Student: The target is a mitochondrial import inner membrane translocase subunit from Trichoderma.

Target sequence: MDMLTSAEQRTLEQRMQKRQVKEFVGAFGGLTEHCFVSCVDDFTSKSLSSKETGCLNRCVLKWMATQRRVSERFQEHNAQITQQMQK

Starting minibinder: PSKKEKKLLRIIQRIAEYGKQFLIAKRKGDKEEMEKALKALSKNSVLGFFAYMDVMLAEAENN

Folding the sequences together gives this model.
């Protein structure tokens, strides 16, 4: 029944997890870059103004709501792939 | 927002502040301040990524 060695199974699982981690790393990087560029515009001070802080908070929360929709679609897709692999 | 989202927001605020500090230092040519800001950005980016993952995994568990 099991045609793969234990090492081959671990390698395949690591590849799948590594790709998912890379996607999440990219999404976090995009979130931080997008919100910084959109909200931070006062380079006369090292600290955030109240305006900049409010903008960042709104930007992050909006982005997270968008990512929740993407995450839900991603989990649905993974479930379909897992079922197909078990057939 | 949830406790995990509040943590993420605080970390992203710190990242933004260090980003400002880096760009200010770069304009001044202050390499020592650039290096300090980069170290703080690197540290807080790792913390932020894990905080981000905590939020995203909590959403997945609720589904």

The structures, and every verdict on whether binding strengthens, weakens or holds, are computed rather than measured.

What do the binder substitutions L23→M and E59→D do?

Tutor: Predicted affinity stays about the same, so the starting design remains our reference. L23 touches the target's F36 and F43, whereas M23 keeps only F43. D59 is shorter than glutamate but still negative, and retains the salt bridge to target R68.

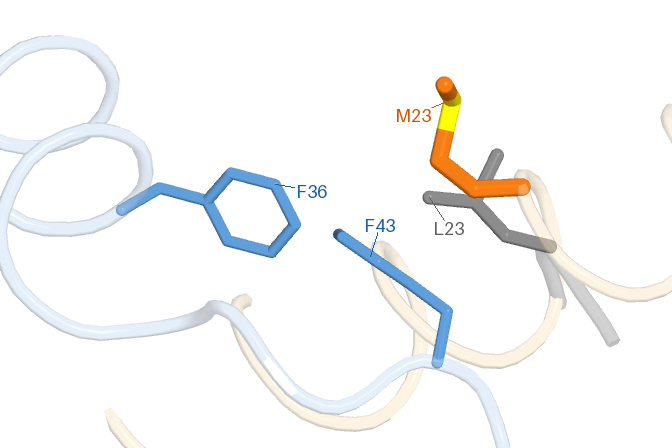
L23→M beside target F36 and F43, with the old side chain gray, the new one orange and target residues blue. The close-ups each come from a single predicted structure, whose polar contacts are dashed; the description keeps to bonds found in a majority of the models.

Student: What about L23→M with F49→I?

Tutor: The prediction is essentially level, and neither is kept. M23 again loses target F36. I49 stays against target V25 and F28 while trading F24 for L12, suggesting that this greasy patch can accept a nonaromatic side chain.

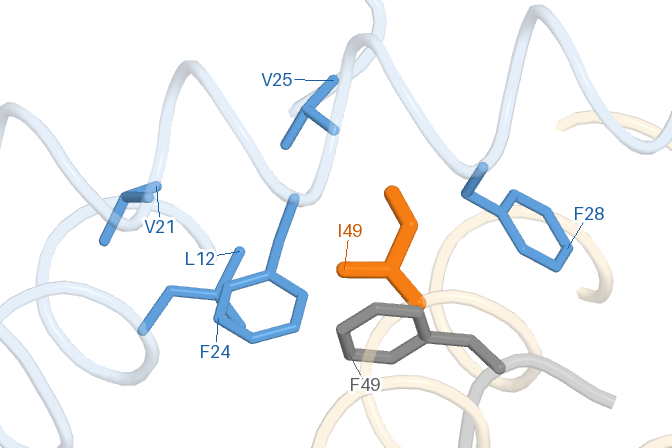
F49→I among target L12, F24, V25 and F28.

Student: And A16→P with K20→I?

Tutor: That pair comes out far behind in the prediction. In the reference, A16 sits against target F36 and L48, and K20 makes hydrogen bonds and a salt bridge. The variant cannot be placed reliably, so its contacts are unknown. Proline may disrupt the first helix, and isoleucine lacks lysine's charged tip, but this round cannot separate their effects.

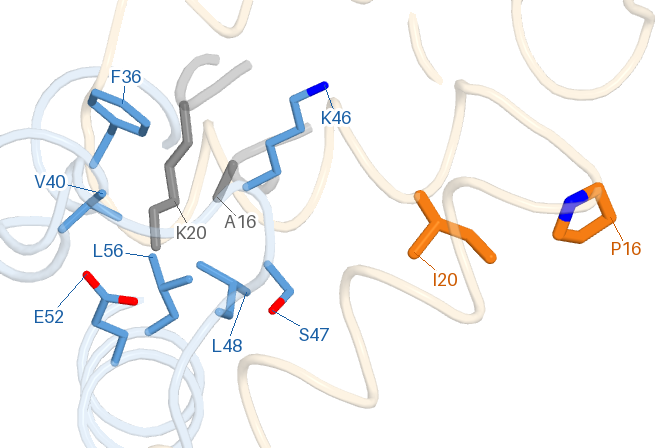
A16→P and K20→I, overlaid on the reference pose near target F36, V40, L48 and E52.

Student: How do A16→E and Y52→V fare?

Tutor: Predicted affinity falls sharply, again with no dependable bound structure. Glutamate would put a charge beside the target's hydrophobic F36 and L48, while valine probably cannot cover target F28, L31 and M64 as Y52 does. Either could be responsible.

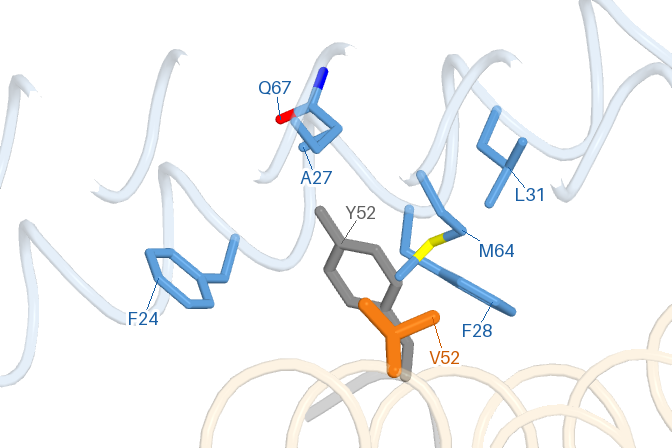
Y52→V, overlaid on the reference pose near target F28, L31 and M64.

Student: What happens with E17→Y and L23→M?

Tutor: Predicted binding hardly moves, and the reference stands. Y17 keeps glutamate's contact with target L48 and adds S47 in the same loop, while M23 once more gives up target F36.

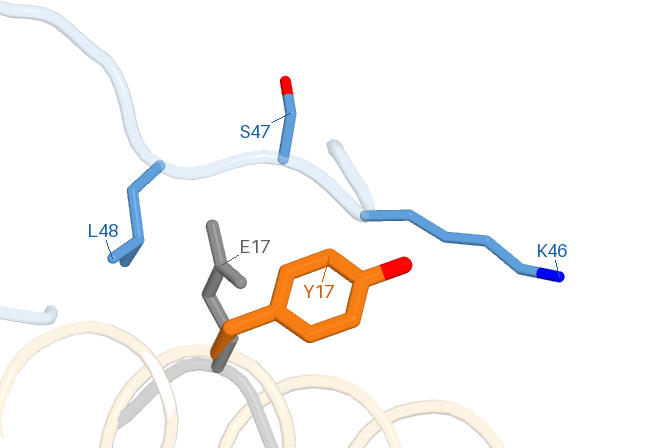
E17→Y beside target K46, S47 and L48.

Student: What about G19→K with E59→Q?

Tutor: This design is predicted to bind more tightly and becomes the reference. G19 only grazes target F36, but K19 lies against that ring and forms a salt bridge with target E33. Q59 exchanges the salt bridge to target R68 for a hydrogen bond to S71, and binder E5 also loses its bridge to R68. Lysine's hydrocarbon stem and positive tip plausibly suit a ring beside an acid, though neither substitution is tested alone.

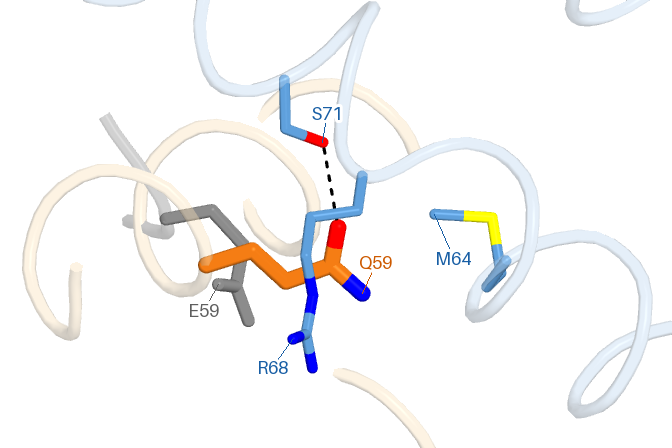
E59→Q near target M64, R68 and S71.

Student: How does Q13→F with Y52→L compare?

Tutor: It comes out behind in the prediction and is dropped. F13 gains target L56 but cannot make glutamine's hydrogen bond to N57. L52 keeps target F28, exchanging L31 and M64 for F24 and W63. The new hydrophobic contacts apparently do not repay those losses.

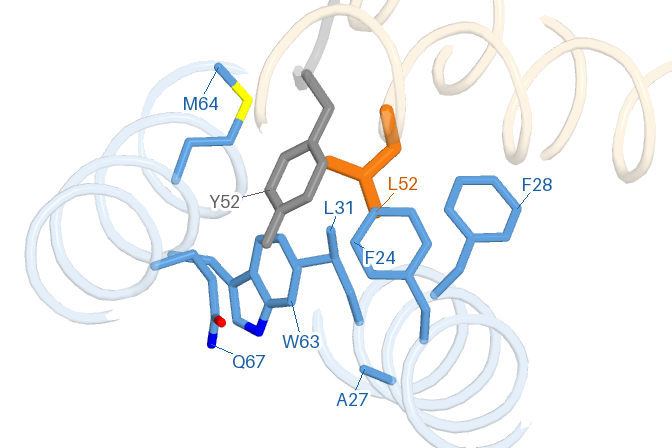
Y52→L among target F24, F28, L31, W63 and M64.

Student: And L9→F with K20→I?

Tutor: Predicted affinity falls. F9 meets the same target residues as leucine: N57, V60 and L61. I20 still touches target F36, V40 and F43, but loses lysine's salt bridge to target E52 and its hydrogen bonds to the backbone of D42, S45 and S47. That missing polar network is the likelier cause.

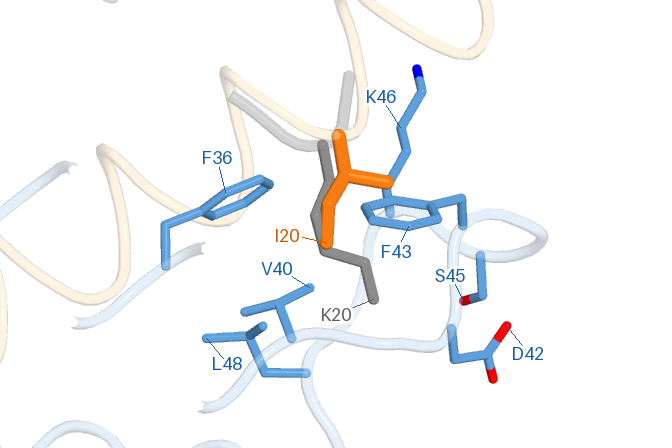
K20→I near target F36, V40, D42, F43 and S45.

Student: What does the round with E5→W and K20→A show?

Tutor: The variant is predicted to bind more weakly. W5 keeps target L61 and adds M64, but A20 merely brushes target F36 and F43. Alanine gives up both lysine's polar bonds and most of its packing, which probably outweighs anything tryptophan offers.

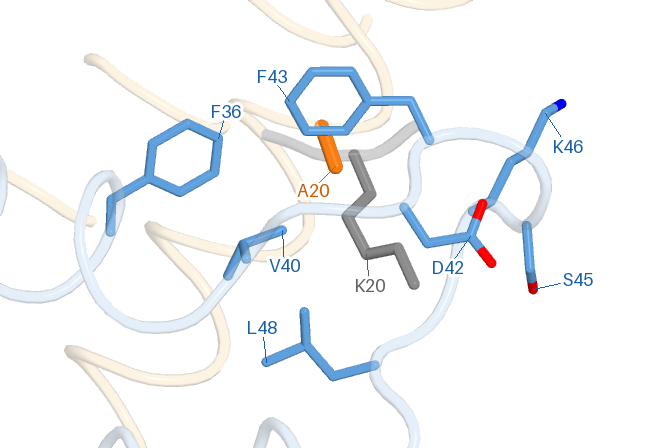
K20→A near target F36, D42, F43 and S45.

Student: What about S45→V and L57→Q?

Tutor: It is roughly a tie in the prediction, so neither is adopted. Binder position 45 only skims target F28 with either side chain. Q57 loses leucine's contact with target F74, which suggests that contact contributes little.

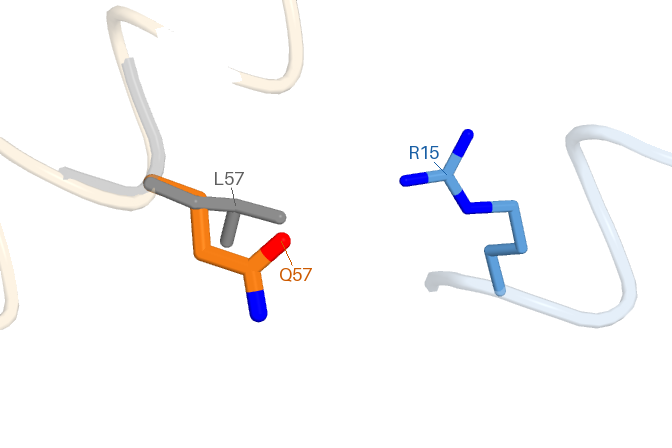
L57→Q near target R15, with the old binder overlaid on the new pose.

Student: And the binder's E33→G with V55→A?

Tutor: Predicted affinity holds about steady, leaving the reference in place. Binder position 33 has no lasting target contact before or after. The smaller A55 nearly loses touch with target M64, apparently at little cost.

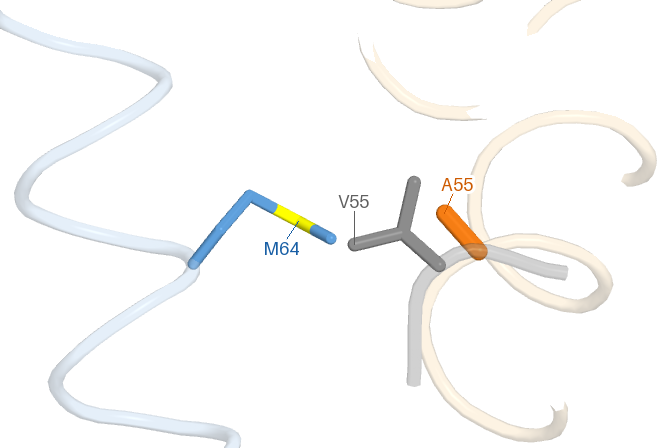
V55→A beside target M64.

Student: How do G48→L and N63→D turn out?

Tutor: They come out behind in the prediction. Both positions previously make only glancing contact; now L48 rests on target F28 and D63 forms a salt bridge with target R68. However, binder I12 loses target F28 and L31. The added leucine may displace existing packing, though the contacts do not settle the cause.

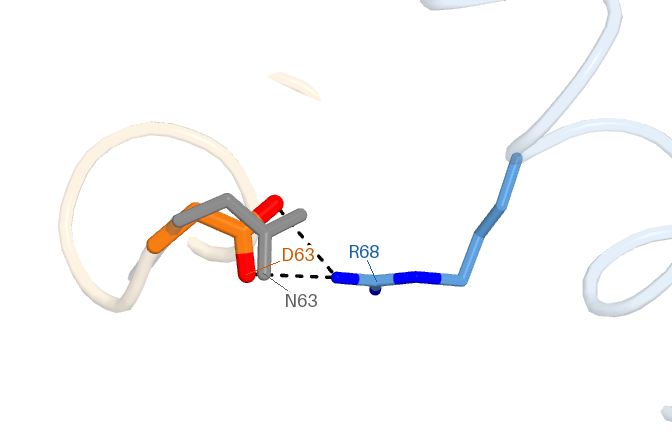
N63→D near target R68, with the old binder overlaid on the new pose.

Student: What do E17→F and E61→F do?

Tutor: They leave predicted binding much as it is and are not kept. F17 still touches target S47 and L48, without the hydrogen bond to the L48 backbone. Binder position 61 goes from grazing target Q75 to no stable contact.

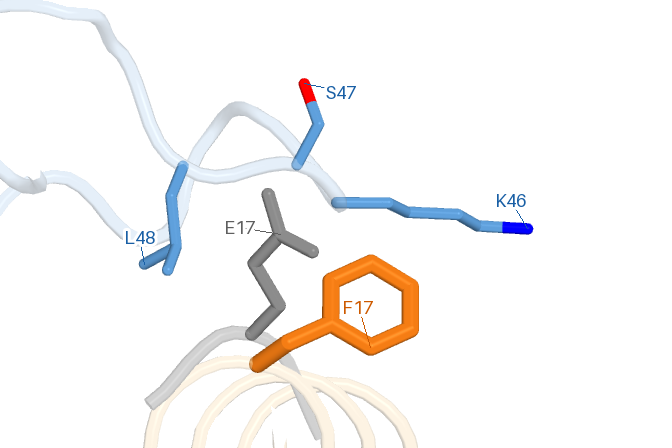
E17→F beside target K46, S47 and L48.

Student: And A16→V with M56→Q?

Tutor: This pair is predicted to bind more weakly. V16 keeps target F36 but trades L48 for L56. Q56 leaves target F24, V70 and S71 for Q67. Branched valine may fit poorly where alanine sits, or polar glutamine may sacrifice useful hydrophobic contact.

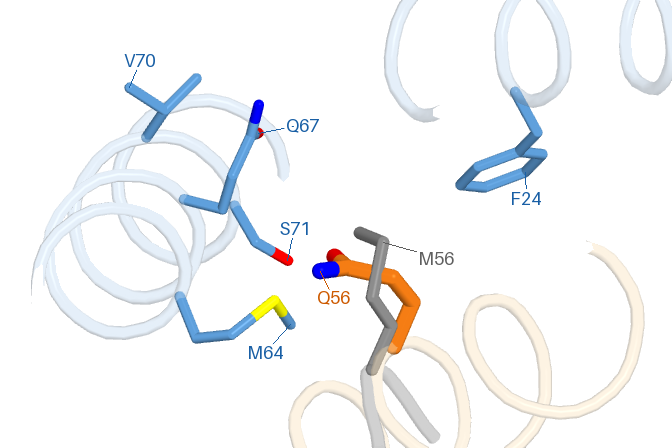
M56→Q among target F24, Q67, V70 and S71.

Student: What about M53→L with M56→V?

Tutor: Predicted affinity rises, making this the new reference. L53 keeps target F24 and exchanges F74 for L12 and M16. V56 lets go of target V70 and S71 but, unlike glutamine, stays against F24. Compact hydrophobic side chains seem to suit this nonpolar patch, although the credit belongs to the pair.

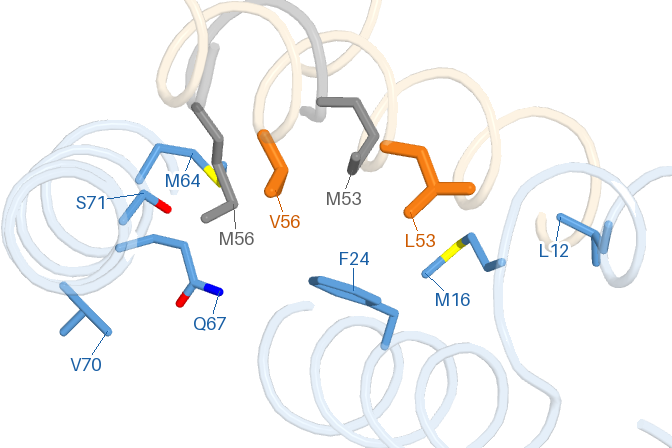
M53→L and M56→V near target L12, M16, F24, V70 and S71.

Student: How does K20→A with I24→V compare?

Tutor: It falls behind in the prediction. A20 retains only target F43, losing the loop hydrogen bonds and the salt bridge. The shorter V24 keeps target F43 but loses K46. The result again points to lysine at position 20, though V24 may contribute.

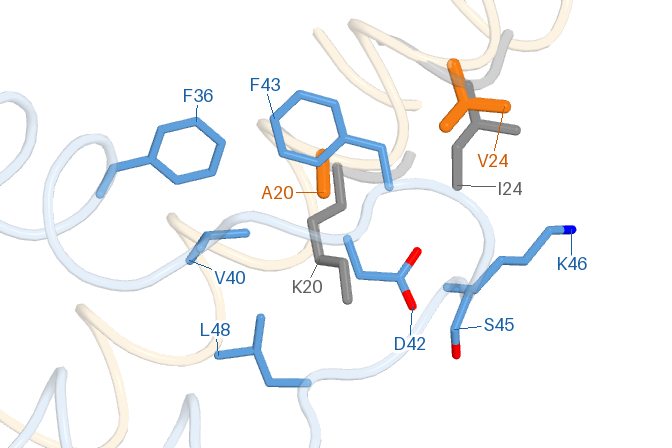
K20→A and I24→V near target D42, F43, S45 and K46.

Student: Which design is best overall?

Tutor: The one carrying G19→K, M53→L, M56→V and E59→Q. It is predicted to bind far more tightly than the start, with a confidently modelled interface.

Its sequence: PSKKEKKLLRIIQRIAEYKKQFLIAKRKGDKEEMEKALKALSKNSVLGFFAYLDVVLAQAENN

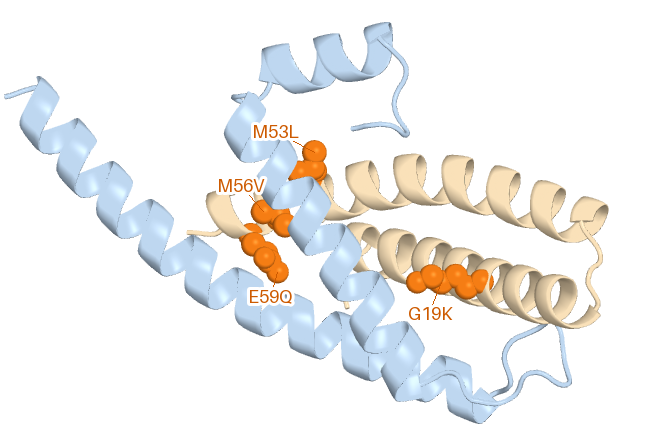
The final complex, with the target pale blue, the binder pale orange and the side chains changed from the start as orange spheres.

Student: So what does this target want from a binder?

Tutor: On the binder's first helix, the predictions favor lysine at 20, its stem against target F36, V40 and F43 and its tip bonding to the loop backbone and E52. Every variant replacing it has lower predicted affinity, though each carries another substitution too. The favored design also has a small A16, hydrophobic L9 and I12, Q13 hydrogen-bonding to target N57, and K19 reaching target E33, a gain that comes paired with Q59.

On the second helix, the predictions favor hydrophobic cover for target F24 and F28: tyrosine at 52, phenylalanine or isoleucine at 49, and leucine at 53 together with valine at 56. Binder positions 17, 23, 45, 55, 57 and 61 tolerate the substitutions tried without clear benefit.

With the caution that all the evidence comes from pairs, the predictions argue against proline, charge or extra bulk at 16, phenylalanine at 13, smaller aliphatic residues at 52, a polar residue at 56, and filling position 48 at the expense of neighboring contacts.